Designing a minibinder against the phosphatase KdsC

The surface in question is a patch of short helices and connecting loops, with both nonpolar and charged side chains, on 3-deoxy-D-manno-octulosonate 8-phosphate phosphatase (KdsC) from Veillonella. The binder is a helical miniprotein of 63 residues. Every structure and every effect on binding described here comes from computation, with no experiment behind it.

Target sequence: MNIKCLILDVDGVMTEGGIIYTAKGDELKVFNSQDGLGLALARRGGLKLAVITGRHSEMVDRRTKELKFDFVRMGCHNKTEAIKELAVELGIDTDEMAYMGDDLNDLGALSLVGFPMTPANGVMEVKAVAKFIATKSGGHGAVREAIEYIFKKEGCWDQLVDDYRNEIYSQGQ

Starting binder: DDLDELEDLTGEEGEVFRRALAIFEEQLDDFDVSDEERRRYRRRLIRNMKENPDFSAYVARFA

Each mutant is built on the incumbent, the best design so far, and compared with it. Substitutions are always in the binder. The first incumbent is the starting sequence, which the model cannot place on the target with confidence.

1. What is modelled here is E12L, Y41D and R44Y together, and the set appears to impair binding. Binder position 12 is in helix 2, and 41 and 44 are in helix 3. Neither design docks reliably, so no contacts explain the decline. The starting sequence stays.

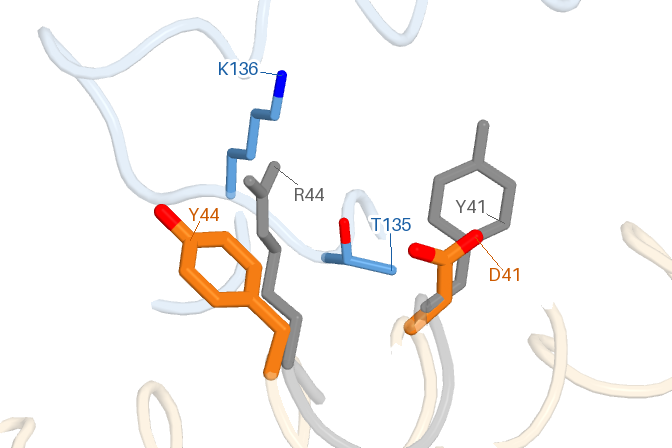
R44Y and Y41D near target Thr135 and Lys136, with the old binder laid onto the new pose, old side chains in gray, new ones in orange and target residues in blue. Each close-up shows one of several predicted models, with close polar atoms joined by dashes; the text goes by what most predictions agree on, which may be fewer bonds.

2. The outcome of V33Y is a predicted loss of binding. It puts a large aromatic ring in the binder's loop between helices 2 and 3. The placement is uncertain before and after, so the cause is unclear, and Val33 is kept.

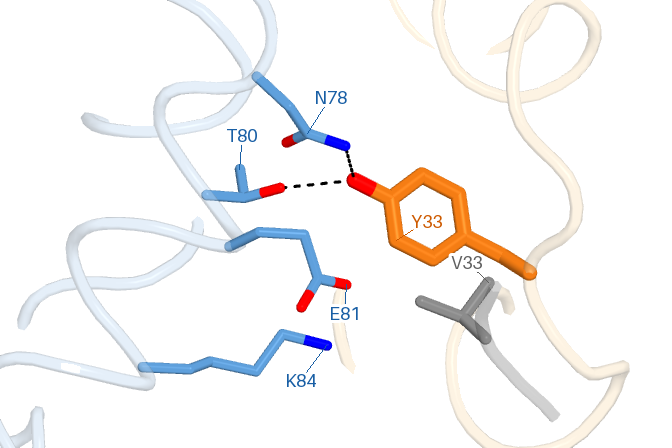
V33Y with target Asn78, Thr80, Glu81 and Lys84.

3. The M49R, N52Y, Y58M mutant, modelled with the target, is seemingly a weaker binder. The substitutions fall in helix 3, the following loop and helix 4, respectively. There is still no dependable interface to inspect, and all three are dropped.

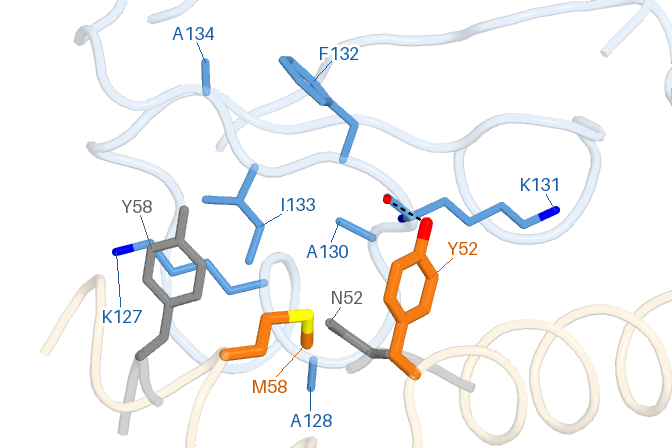
N52Y and Y58M beside the target stretch from Lys127 to Ala134.

4. As a result of F24A, Q27D and E51R, predicted affinity rises, and the binder settles into a credible pose. In helix 2, Ala24 rests on target Leu107. Asp27 lies against target Gly108 and hydrogen-bonds to its backbone, while its own backbone bonds to target Asn78. Arg51, in helix 3, has no consistent partner. Plausibly the small alanine lets the helix come close, and glycine's lack of a side chain leaves the target backbone within reach of a short aspartate. The substitutions come together, so none can claim the credit. This mutant becomes the incumbent.

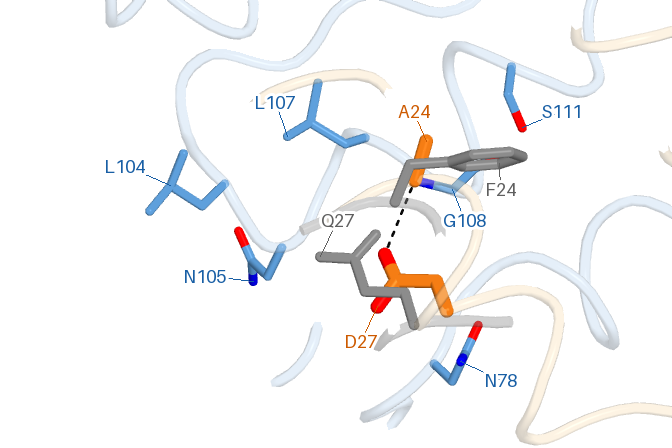
Q27D and F24A with target Asn78, Leu104, Leu107 and Gly108.

5. Here the model has I23L with R44L, and the pair appears to impair binding severely. In the incumbent, Ile23 in helix 2 nestles against target Leu104 and Leu107. Arg44 forms a salt bridge with target Asp95 and hydrogen-bonds to the backbone of Ser111 and Leu112. The mutant no longer docks convincingly. Leucine can make none of arginine's polar bonds, a likely cause, though the changed branching at 23 may also matter. Neither is kept.

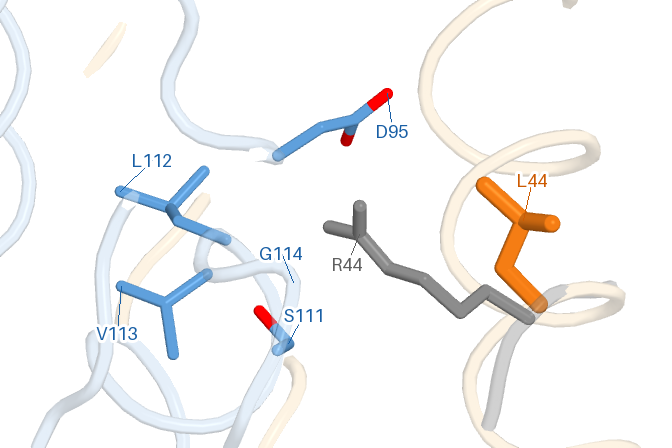
R44L laid onto the earlier design's pose, with target Asp95 and Ser111 to Gly114.

6. F55K brings a predicted loss of binding. Binder Phe55, in the loop after helix 3, lies against target Lys127 and Ala128, and with lysine there the pose becomes uncertain. The ring probably covers alanine's methyl group and the hydrocarbon stem of the target lysine, whereas the replacement offers less nonpolar surface and brings like charges together. Phe55 stays.

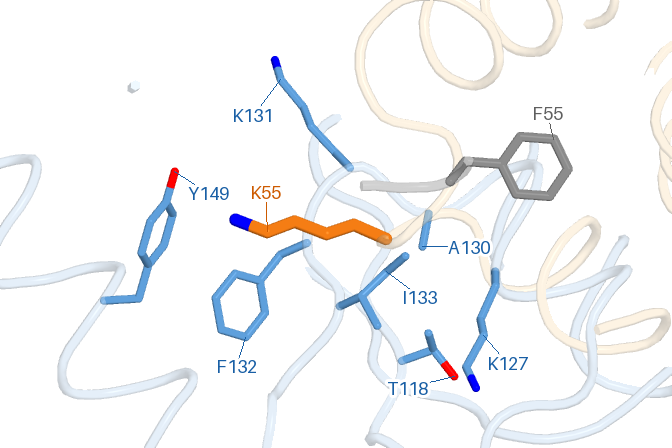
F55K laid onto the earlier design's pose, with target Lys127 and Ala130 to Ile133.

7. The R19E, Y41P mutant is seemingly a much weaker binder in the model. Arg19 in helix 2 normally pairs with target Glu125 in a salt bridge, and Tyr41 leans on target Leu112. No reliable pose survives. Glutamate would be expected to repel Glu125, while proline removes the ring and may bend helix 3. Either could be enough, and both are discarded.

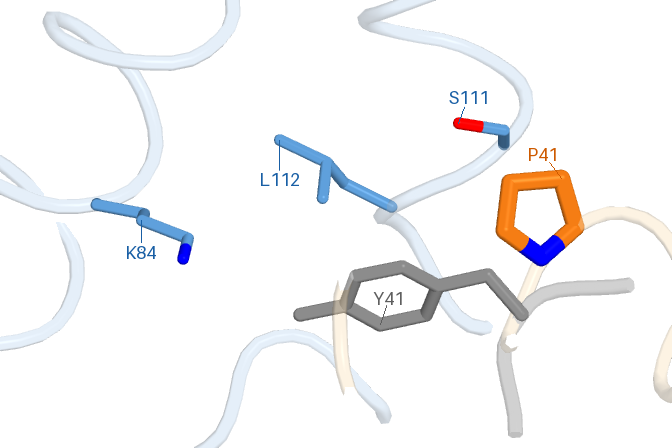
Y41P laid onto the earlier design's pose, with target Lys84, Ser111 and Leu112.

8. With V16F, D27F and V59A, predicted affinity falls. The incumbent's Val16 in helix 2 touches target Met124 and Glu125, Val59 in helix 4 also touches Met124, and Asp27 bonds to Gly108. The mutant cannot be placed with confidence. Two phenyl rings may be too bulky for these spots, the one at 27 cannot replace aspartate's hydrogen bond, and alanine has less reach than valine. The effects cannot be separated, and the incumbent stands.

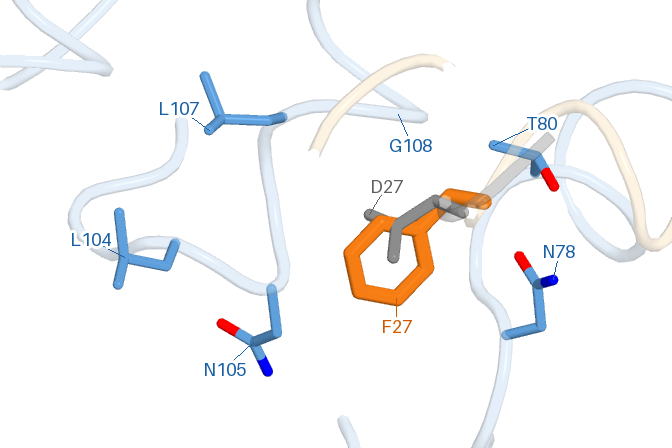
D27F with target Asn78, Leu104, Leu107 and Gly108.

9. Modelling A20I, R44I and F55L together appears to weaken binding sharply. Ala20 in helix 2 fits against target Leu107 and Glu125, where isoleucine may lack room. Arg44 gives up the group that bonds to Asp95 and the target backbone, and Phe55 gives up the ring that covers Lys127 and Ala128. The pose becomes unreliable, with no single culprit identifiable. None is carried forward.

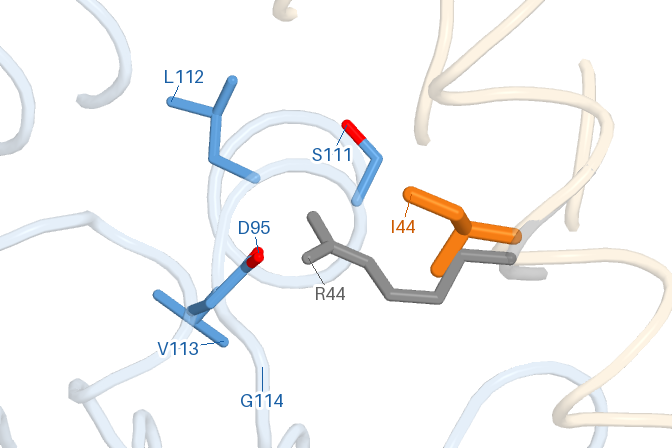
R44I laid onto the earlier design's pose, with target Asp95 and Ser111 to Gly114.

10. The outcome of V33Y, this time on the docked incumbent, is a large predicted loss of binding. Val33 has no lasting contact with the target, yet tyrosine leaves the whole placement in doubt. The contacts do not explain this, although an effect on the loop's shape is conceivable. Valine is retained.

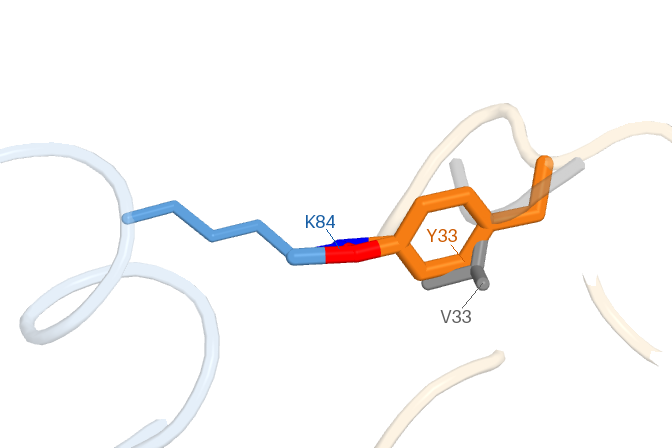
V33Y with target Lys84.

11. The R44L mutant, modelled with the target, is seemingly a far weaker binder. Arginine's links to target Asp95, Ser111 and Leu112 give way to no dependable pose at all. This isolates one half of mutant 5 and shows that R44L suffices for a large predicted drop. An acid beside exposed backbone carbonyls presumably needs a charged hydrogen-bond donor, which leucine is not. Arg44 stays.

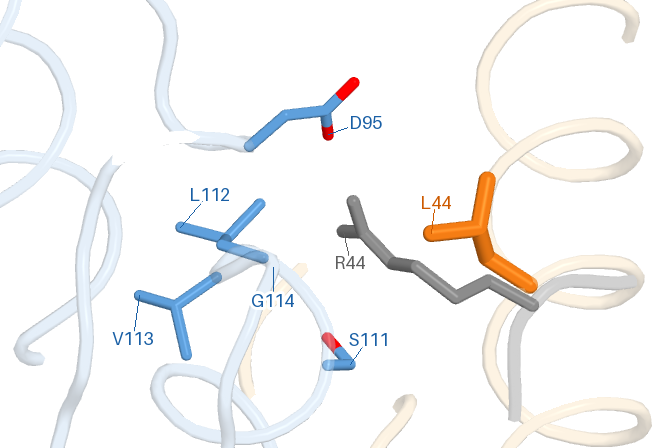
R44L laid onto the earlier design's pose, with target Asp95, Ser111 and Leu112.

12. As a result of A24F, Y41F and R44I, much predicted affinity is lost. Phenylalanine returns to where Ala24 meets target Leu107, Tyr41 on target Leu112 loses its hydroxyl, and position 44 loses its polar tip. Docking is again uncertain. Since a nonpolar residue at 44 could account for this alone, we learn little about the other two. The incumbent is unchanged.

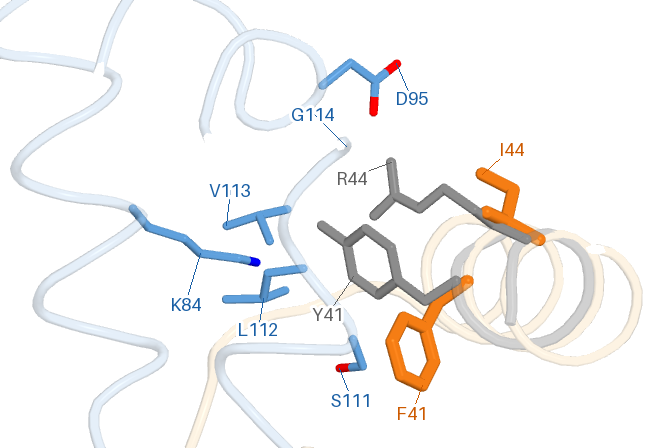
R44I and Y41F laid onto the earlier design's pose, with target Lys84, Asp95 and Ser111 to Gly114.

13. What is modelled here is V16I with D30E, both in helix 2, and the pair appears to enhance binding. Ile16 keeps valine's contacts with target Met124 and Glu125 while adding a carbon. Asp30 only grazes target Asn78, whereas the longer Glu30 hydrogen-bonds to it. Both preserve the chemistry and extend the reach a little, and either may be responsible. This mutant becomes the incumbent.

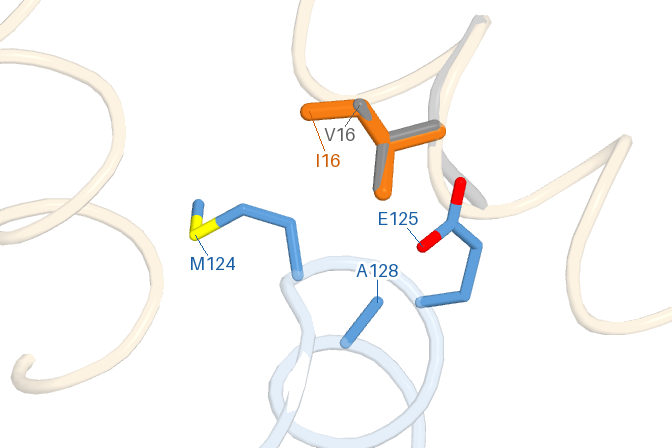
V16I with target Met124, Glu125 and Ala128.

14. The outcome of R19V, R44I and Y58L is a steep predicted loss of binding. In the incumbent, Arg19 pairs with target Glu125. Arg44 holds Asp95, bonds to the backbone from Ser111 to Val113, and touches Gly114. Tyr58 in helix 4 lies against target Met124, Lys127 and Ile133. The mutant has no trustworthy pose, which is consistent with removing two salt bridges and a ring at once. All three are rejected.

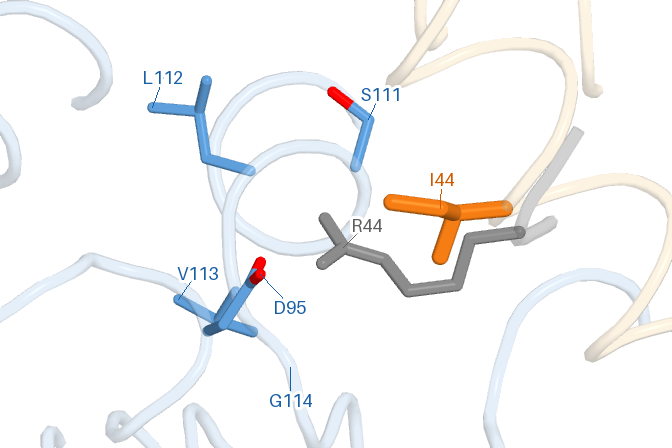
R44I laid onto the earlier design's pose, with target Asp95 and Ser111 to Gly114.

15. The R44Q mutant is seemingly a weaker binder in the modelled complex. It still docks, but in place of arginine's salt bridge and backbone bonds, Gln44 merely brushes target Lys131. Glutamine can donate hydrogen bonds, but it is shorter and neutral, so polarity alone is apparently not enough. Arg44 stays.

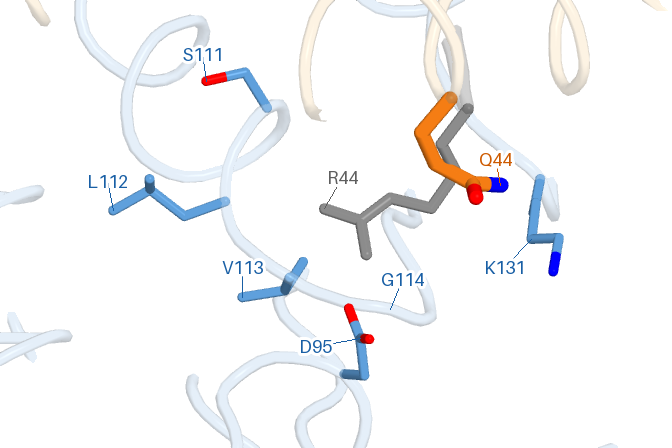
R44Q with target Asp95, Ser111 to Gly114 and Lys131.

16. As a result of D54M, predicted affinity rises greatly. Asp54, in the binder's loop after helix 3, hardly reaches target Ile133, while Met54 lies against target Lys127. Methionine probably suits the lysine's hydrocarbon stem, next to binder Phe55. The rest of the interface shifts too. Binder Ile23 regains contact with target Leu104, and binder Asn48 now touches target Val129 and bonds to its backbone. Meanwhile binder Phe17 leaves Val129, Ala20 leaves Leu107, and Asn52 loses its bond to the backbone of Ala130. The gain may therefore partly reflect a resettled binder. D54M is kept.

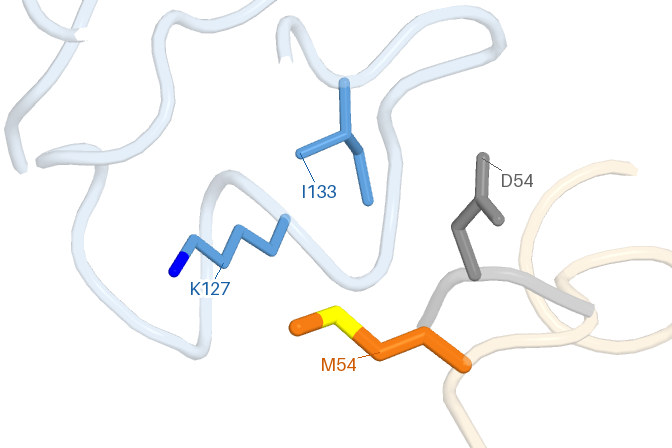
D54M with target Lys127 and Ile133.

Mutant 16 is the best design overall, with a confidently modelled interface and far better predicted binding than the start. It carries V16I, F24A, Q27D, D30E, E51R and D54M.

Final binder: DDLDELEDLTGEEGEIFRRALAIAEEDLDEFDVSDEERRRYRRRLIRNMKRNPMFSAYVARFA

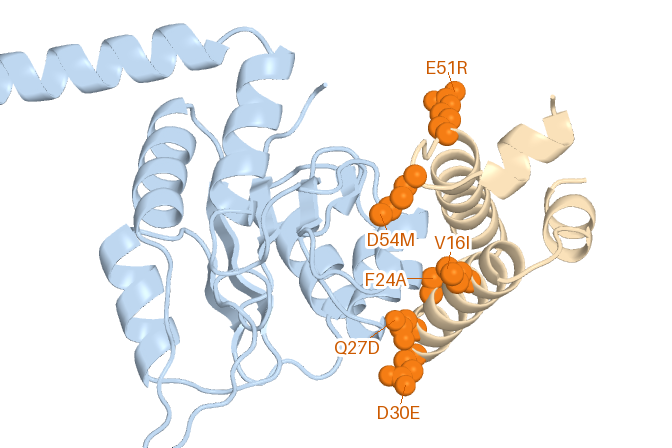
The final complex, with the target in pale blue, the binder in pale orange and side chains that differ from the start as orange spheres.

So what does this target want? The predictions most clearly favor arginine at binder position 44, reaching target Asp95 and the backbone from Ser111 to Val113. They also favor nonpolar cover for target Lys127, from binder Met54 and Phe55, with the ring extending to Met124 and Ala128.

Along helix 2, on evidence from combined substitutions, they favor isoleucine at 16 against target Met124, arginine at 19 for Glu125, small residues at 20 and 24, isoleucine at 23 on Leu104 and Leu107, and aspartate at 27 against Gly108. Glu30 comes with a predicted gain, but its bond to Asn78 does not persist in the final model. On helix 3, binder Tyr41 covers target Leu112 and bonds to Lys84, while Glu37 and Arg40, never varied, pair with Lys84 and Asp95.

The predictions argue against leucine or glutamine at 44, lysine at 55 and tyrosine at 33. Less certainly, they disfavor isoleucine at 44, added bulk at 20, 24 or 27, a charge reversal at 19 and proline at 41.